# Reading an interface through its swaps: a minibinder against Transportin 2

The target is Transportin 2 from Percomorphaceae, a nuclear import receptor; the chain shown may be only one domain of it.

Target sequence: MEWQPDEQGLQQVLQLLKDSQSPNTVTQRAVQQKLEQLNQFPDFNNYLIFVLTRLKTEDEPTRSLSGLILKNNVKAHYQNFPPTVADFIKQECLNNIGDPSPLIRATIGELVFCCCSASYERSLLSN

The binder is a 63-residue minibinder with two helices facing the target.

Starting binder sequence: ESYYERRIRELERAAERYREDMAEELRAAGGDRERRAEIIARYRFILSAIRSLIREAERKLRQ

In silico complex, binder last:
């Protein structure tokens, strides 16, 4: 069965993404704290890729930001991703690699490259 | 047109768009050698991934 978001969880992630675009310093500090908390949940990265690739009616800056946060998480923590999470991210990127939006396409392309680089490093460490 | 024929056409179009994106990024980078090397490596990988997807879809058409 394919992973699906919980609606309440999805709304929390969307609110975080919208708040992270605010210039307000208090809001930015709250975003940083919330991001640190959410990064501890194994499904958070599934939410991030879901927003990027599946929420086609969501505004593109929010979708692209979701992908950028995911890219940072891949660079920092890919060795610790469960295989199911890593596979979901890869499959979503490959299925949507030809997105007609230049912004979304660039974000997906960067993720594809980051995931492959991180996957190669993970393989070297495991061997 | 079958699913895989459509998929191949969409992937070929995606590759063309990524080549245009690469050209634009290289123009913006100008003579910055490190930036240009990063751009080239990233887009070579993206295009190679698309080529692999096309080959897989072609294989499925012929099964």
């Amino acid at each position: 069965m394919e992973w699906q978001p919980d609606e309440q969880g999805l709304q929390q992630v969307l609110q975080l993404l919208k708040d992270s675009q605010s210039p307000n310093t208090v809001t930015q500090r709250a975003v940083q704290q919330k991001l640190e908390q959410l990064n501890q949940f194994p499904d958070f990265n599934n939410y991030l890729i879901f927003v990027l690739t599946r929420l086609k009616t969501e505004d593109e800056p929010t979708r692209s930001l979701s992908g950028l946060i995911l890219k940072n998480n891949v660079k920092a923590h890919y060795q610790n991703f469960p295989p199911t999470v890593a596979d979901f991210i890869k499959q979503e990127c490959l299925n949507n690699i030809g997105d007609p939006s230049p912004l979304i396409r660039a974000t997906i392309g960067e993720l594809v490259f980051c995931c492959c680089s991180a996957s190669y490093e993970r393989s070297l460490l495991s061997n | 047109e079958s699913y895989y024929e459509r998929r191949i056409r969409e992937l070929e179009r995606a590759a063309e768009r990524y080549r245009e994106d690469m050209a634009e990024e290289l123009r913006a980078a100008g003579g910055d050698r490190e930036r240009r090397a990063e751009i080239i490596a990233r887009y070579r990988f993206i295009l190679s991934a698309i080529r692999s997807l096309i080959r897989e879809a072609e294989r499925k058409l012929r099964q």

At the start, binder helix 1 supplies Arg7, which hydrogen-bonds to the backbone of target Leu94, and Tyr18, which hydrogen-bonds to the backbone of target Ile97 and Arg105 and packs against both residues. Binder Asp21 forms a salt bridge with target Arg105. Binder Arg17 lies against target Pro100 and Arg105, placing two positive charges close together.

Binder helix 2 is greasier. Phe45 packs against target Val112, Phe113 and Cys116; Ile46 against Gly109; Ile50 against Ile97; and Leu53 against Leu94. Arg42 rests on target Glu110 and Phe113.

The structures are computer models, and the effects on binding are predictions computed from them, not measurements. Each variant below is compared with the reference, the best design so far.

## 1. Tyr18Phe

What happens if Tyr18, on binder helix 1, keeps its aromatic ring but loses its hydroxyl?

Result: With Tyr18Phe, predicted affinity is lower, and the starting design stays the reference. Tyr18 had hydrogen-bonded to the backbone of target Ile97 and Arg105 while packing on both. The model of the variant gives no reliable placement for Phe18. A likely reason is that phenylalanine's side chain cannot hydrogen-bond.

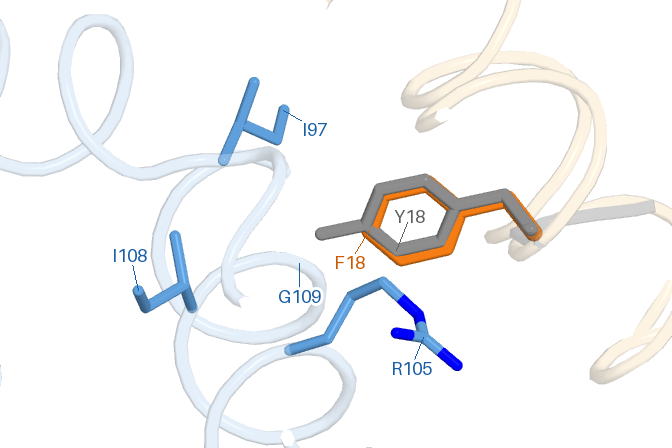
Tyr18Phe in close-up, with the old side chain gray, the new one orange and target residues, including Ile97 and Arg105, blue. Only one of the repeated predictions is pictured each time, with dashes for its possible hydrogen bonds; only those that persist from model to model count as bonds in the text.

## 2. Arg7Tyr

Can an aromatic tyrosine replace the long, charged Arg7 on helix 1?

Result: Predicted affinity is much lower with Arg7Tyr, so the reference is unchanged. Arg7 had hydrogen-bonded to the backbone of target Leu94. No trustworthy pose emerges for Tyr7, so its contacts cannot be read. Losing arginine's hydrogen bond may contribute, but the model cannot confirm it.

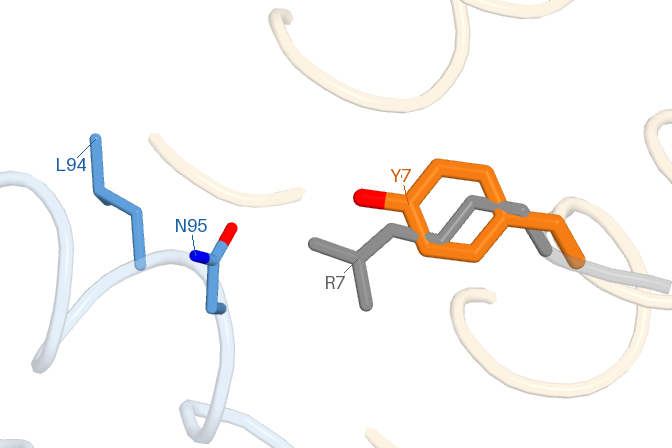
Arg7Tyr in close-up, with target Leu94 and Asn95.

## 3. Arg7His

At the same position, does the smaller, still polar histidine do the job?

Result: Arg7His gives lower predicted affinity, though the drop is less severe than with tyrosine. The reference stays. Arg7's hydrogen bond to the backbone of target Leu94 is gone, and His7 holds no lasting contact with the target. Histidine is shorter than arginine, which may leave it unable to replace that bond.

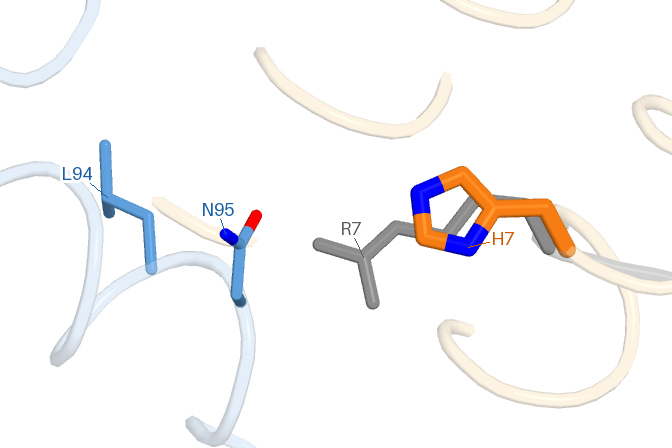
Arg7His in close-up, with target Leu94 and Asn95.

## 4. Ile46Gln

How does helix 2 fare when greasy Ile46 becomes polar glutamine?

Result: This variant's predicted affinity is much lower, and Ile46 remains in the reference. The isoleucine had packed against target Gly109; the position of Gln46 is too uncertain to interpret. Glutamine's polarity probably suits this packed spot poorly.

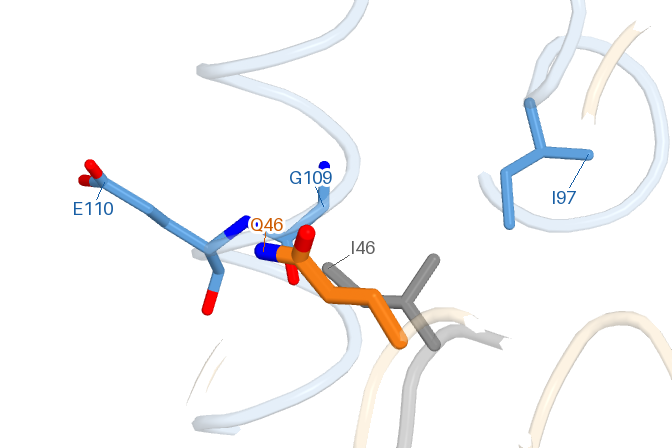
Ile46Gln in close-up, with target Ile97, Gly109 and Glu110.

## 5. Tyr18Trp with Ala49Met

Two swaps come together: Tyr18 on helix 1 becomes the larger tryptophan, and small Ala49 on helix 2 becomes methionine. What is their joint effect?

Result: Predicted affinity is higher for Tyr18Trp plus Ala49Met, and this variant becomes the reference. Trp18 keeps the hydrogen bond to the backbone of target Ile97, loses the one to Arg105, and packs on Ile97, Arg105 and Gly109. Ala49 had no steady contact, whereas Met49 packs on target Leu94, Ile97 and Val112.

Elsewhere, binder Ala14 now meets Ile97 and Arg17 hydrogen-bonds to the backbone of Gly98, while Arg42 loses its packing on Glu110 and Phe113. The added nonpolar surface may help, but the pair does not show which swap matters more.

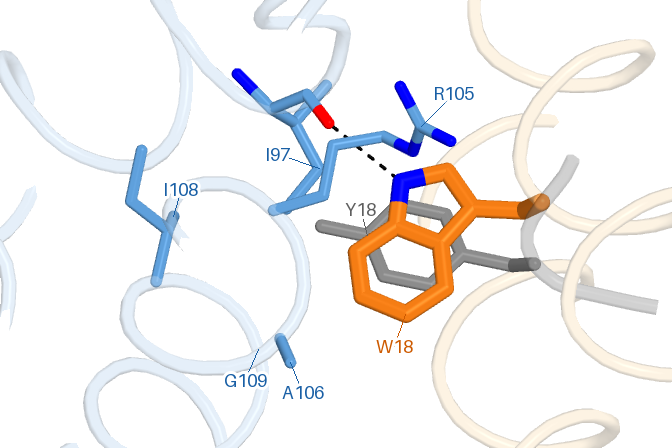
Tyr18Trp in close-up, with target residues including Ile97, Arg105 and Gly109.

## 6. Met49Gln with Ile50Gly

What if two neighbors on helix 2 change, Met49 to polar glutamine and Ile50 to glycine, which has no side chain to pack?

Result: Together, Met49Gln and Ile50Gly make predicted affinity much lower; neither is carried forward. Met49 had covered target Leu94, Ile97 and Val112, and Ile50 had packed on Ile97. The variant's pose is unreliable. Loss of nonpolar surface is a reasonable explanation, but the two effects cannot be separated.

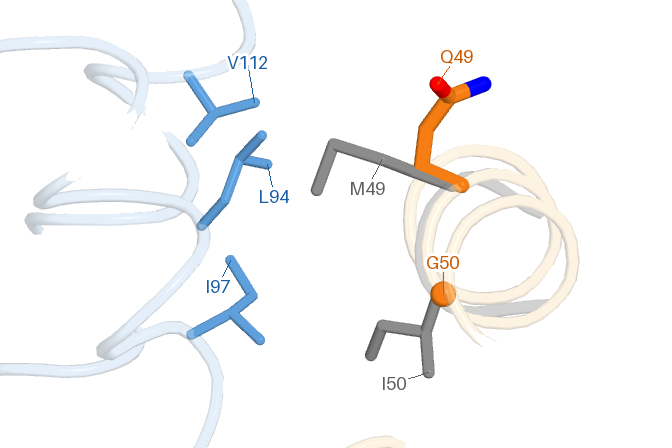
Met49Gln and Ile50Gly, laid onto the earlier design's pose, with target Leu94, Ile97 and Val112.

## 7. Arg17Gly with Asp21Tyr

On helix 1, can Arg17 shrink to glycine while acidic Asp21 becomes tyrosine?

Result: The answer is a much lower predicted affinity for Arg17Gly with Asp21Tyr, and the reference holds. Arg17 had hydrogen-bonded to the backbone of target Gly98 and packed on Pro100 and Arg105, despite its like charge near Arg105. Asp21 had paired with Arg105 in a salt bridge. No dependable pose replaces these contacts. Tyrosine lacks aspartate's negative charge, a plausible cost, but the paired swaps leave the blame shared.

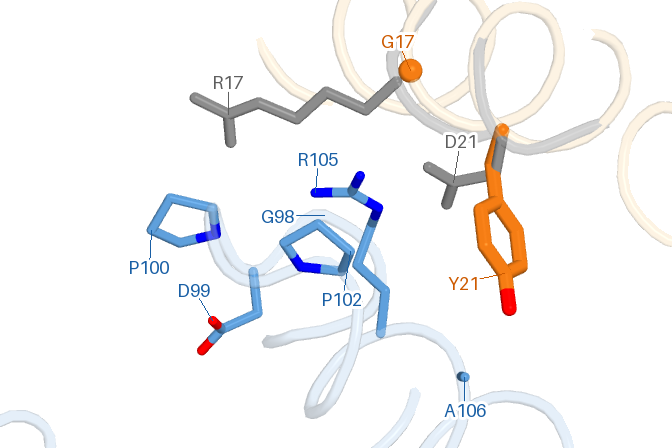
Arg17Gly and Asp21Tyr, laid onto the earlier design's pose, with target residues including Gly98, Pro100 and Arg105.

## 8. Trp18Asn

Could the much smaller, polar asparagine stand in for Trp18 on helix 1?

Result: Trp18Asn leaves predicted affinity much lower, so tryptophan stays in the reference. Trp18 had hydrogen-bonded to the backbone of target Ile97 and packed on Ile97, Arg105 and Gly109. Asn18 has no pose firm enough to compare. Lost packing surface is one possible reason in this setting, where binder residue 17 is arginine.

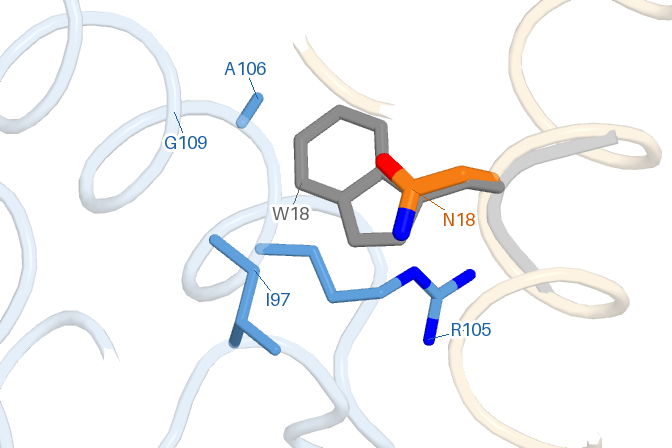
Trp18Asn, laid onto the earlier design's pose, with target residues including Ile97, Arg105 and Gly109.

## 9. Arg17Leu

What does helix 1 gain or lose when charged Arg17 becomes nonpolar leucine?

Result: For Arg17Leu, predicted affinity is higher, and the variant becomes the new reference. Arg17's hydrogen bond to the backbone of target Gly98 and its packing on Pro100 disappear, yet Leu17 still packs on Arg105. Removing a positive charge from beside the target's own arginine likely outweighs the lost contacts.

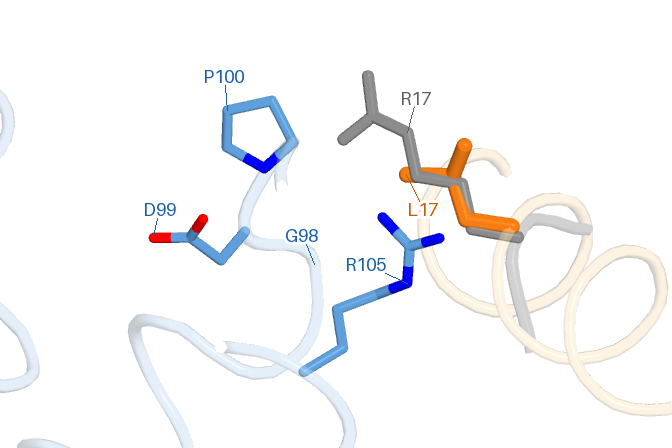
Arg17Leu in close-up, with target Gly98, Asp99, Pro100 and Arg105.

## 10. Trp18Asn, with Leu17 in place

Does Trp18Asn behave the same way now that its neighbor is Leu17 rather than Arg17?

Result: This time predicted affinity is higher, and the variant with Asn18 becomes the reference. Asn18 retains the hydrogen bond to the backbone of target Ile97 but gives up tryptophan's packing on Ile97, Arg105 and Gly109. Binder Arg42 regains its packing on Glu110 and Phe113, which may compensate. The value of asparagine evidently depends on residue 17, though the contacts do not explain why.

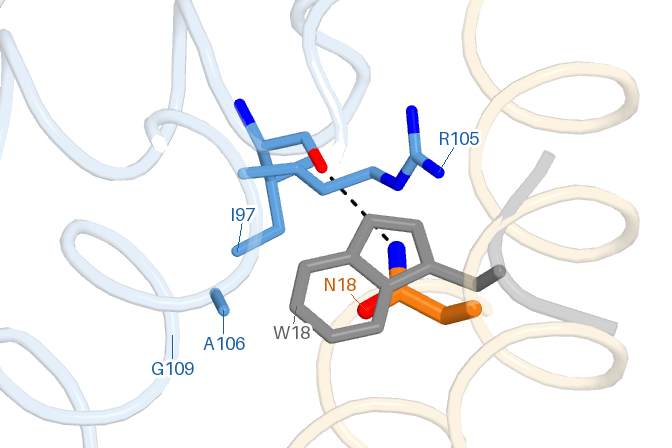
Trp18Asn in close-up, with target Ile97, Arg105, Ala106 and Gly109.

## 11. Asn18Arg with Met49Ala

What follows when Asn18 on helix 1 becomes charged arginine and Met49 on helix 2 returns to alanine?

Result: Predicted affinity is much lower with Asn18Arg and Met49Ala combined, and neither swap is kept. Asn18 had hydrogen-bonded to the backbone of target Ile97, and Met49 had packed on Leu94, Ile97 and Val112. The new pose is not trustworthy. Alanine offers less packing surface than methionine, but the contribution of each swap remains unknown.

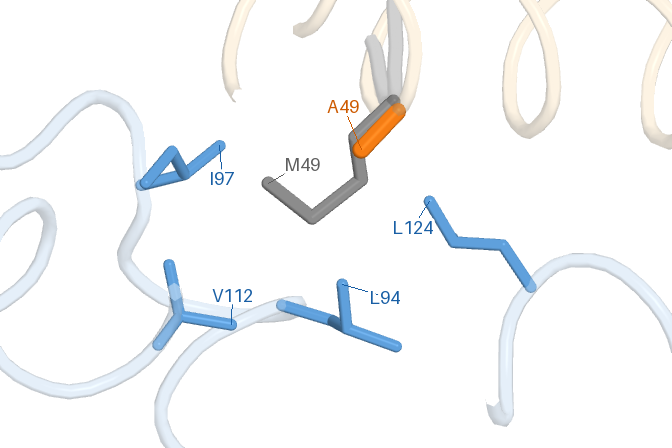
Met49Ala, laid onto the earlier design's pose, with target residues including Leu94, Ile97 and Val112.

## 12. Leu17Ile with Asp21Glu

Here both swaps on helix 1 are conservative: Leu17 becomes its isomer isoleucine, and Asp21 becomes the longer acid glutamate. Are they tolerated?

Result: No; predicted affinity is much lower for Leu17Ile plus Asp21Glu, and the reference stands. Leu17 had packed on target Arg105, with Asp21 salt-bridged to the same residue. The model places neither replacement with confidence. Charge and greasiness are both preserved, so side-chain shape or length may matter, but the pair cannot say at which position.

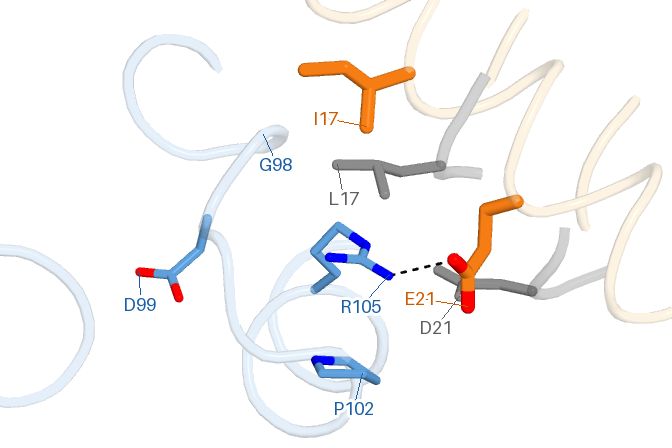
Leu17Ile and Asp21Glu in close-up, with target Gly98, Asp99, Pro102 and Arg105.

## 13. Glu56Asn

Farther along helix 2, does replacing acidic Glu56 with neutral asparagine matter?

Result: Predicted affinity is essentially unchanged by Glu56Asn, and the reference keeps Glu56. Neither side chain makes a steady contact with the target, which probably explains the indifference.

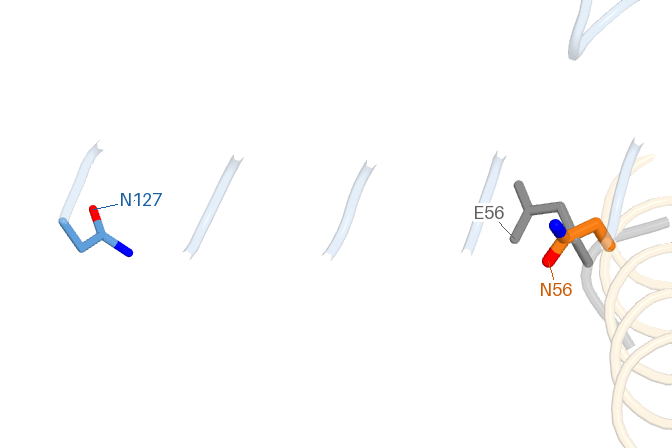
Glu56Asn in close-up, with target Asn127.

## 14. Ile46Arg

Can Ile46 on helix 2 give way to a long, positively charged arginine?

Result: Ile46Arg brings much lower predicted affinity, so Ile46 is retained. In the reference, Ile46 packs on target Ile97 and Gly109; Arg46 touches only Gly109. The whole pose shifts, costing Arg42 its packing on Glu110 and Phe113 and Met49 its contact with Ile97. Arginine's bulk and charge probably fit poorly here.

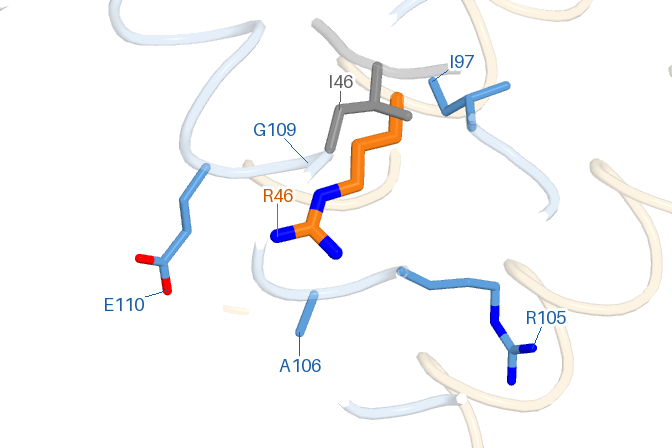
Ile46Arg in close-up, with target residues including Ile97, Gly109 and Glu110.

## 15. Ile46Phe

If the side chain at position 46 stays nonpolar, is the larger, aromatic phenylalanine acceptable?

Result: Ile46Phe also has much lower predicted affinity, and the reference is unchanged. Ile46's packing on target Ile97 and Gly109 is replaced by no reliable arrangement. Since phenylalanine is greasy too, its greater size is the likelier problem.

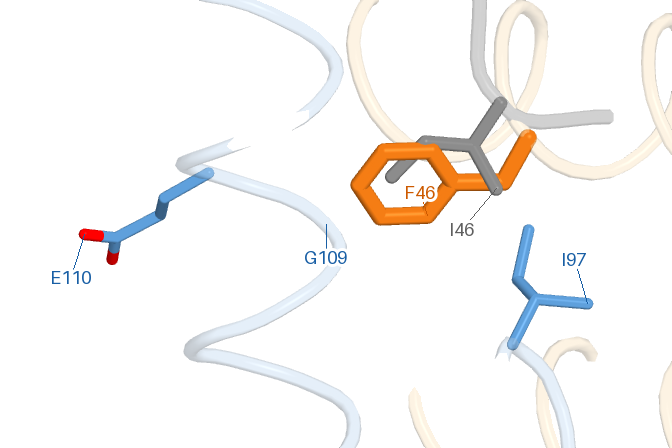
Ile46Phe in close-up, with target Ile97, Gly109 and Glu110.

## 16. Leu17Lys

What if a positive charge returns to position 17 on helix 1, this time as lysine?

Result: With Leu17Lys, predicted affinity is much lower, and Leu17 stays. Leu17 had packed on target Arg105; Lys17 makes no steady contact, and the pose shifts. Repulsion between lysine and the target's arginine is a likely cause.

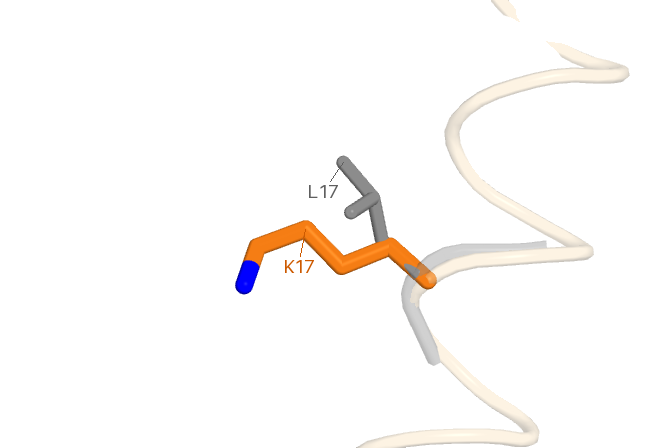
Leu17Lys, with the old binder laid onto the new pose and no target residue close enough to be drawn.

## The final design

The best design overall is the variant from trial 10. It differs from the start by Arg17Leu, Tyr18Asn and Ala49Met, and its predicted affinity is much higher than the starting design's.

Final binder sequence: ESYYERRIRELERAAELNREDMAEELRAAGGDRERRAEIIARYRFILSMIRSLIREAERKLRQ

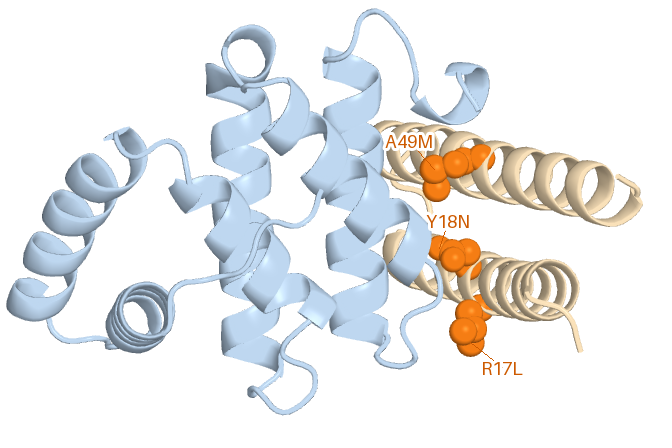
The whole final complex, with the target pale blue, the binder pale orange and the side chains that differ from the start shown as orange spheres.

## What this target wants from a binder

On helix 2, the predictions favor a nonpolar face. Position 46 wants isoleucine against target Ile97 and Gly109: polar, charged and larger aromatic replacements all fare much worse. Methionine at 49 covers target Leu94, Ile97 and Val112, but every test there came paired with another swap, so its own worth is less certain. Phe45, Ile50 and Leu53 complete the greasy contacts; of these, only Ile50 was changed, and only in a pair.

On helix 1, target Arg105 sets the terms. The predictions favor leucine at 17 and disfavor a positive charge there. Keeping Asp21 for its salt bridge is sensible, although its swaps were never tested alone. Position 18 favors a side chain that can hydrogen-bond to the backbone of target Ile97, with asparagine preferred only once Leu17 is present.

Arg7 was better than tyrosine or histidine in the starting design, though it has no listed contact in the final one. Position 56 appears free to vary, at least to asparagine. The broader lesson is to avoid like charge beside Arg105, avoid polarity or excess bulk at 46, and retest a swap when its neighbor changes.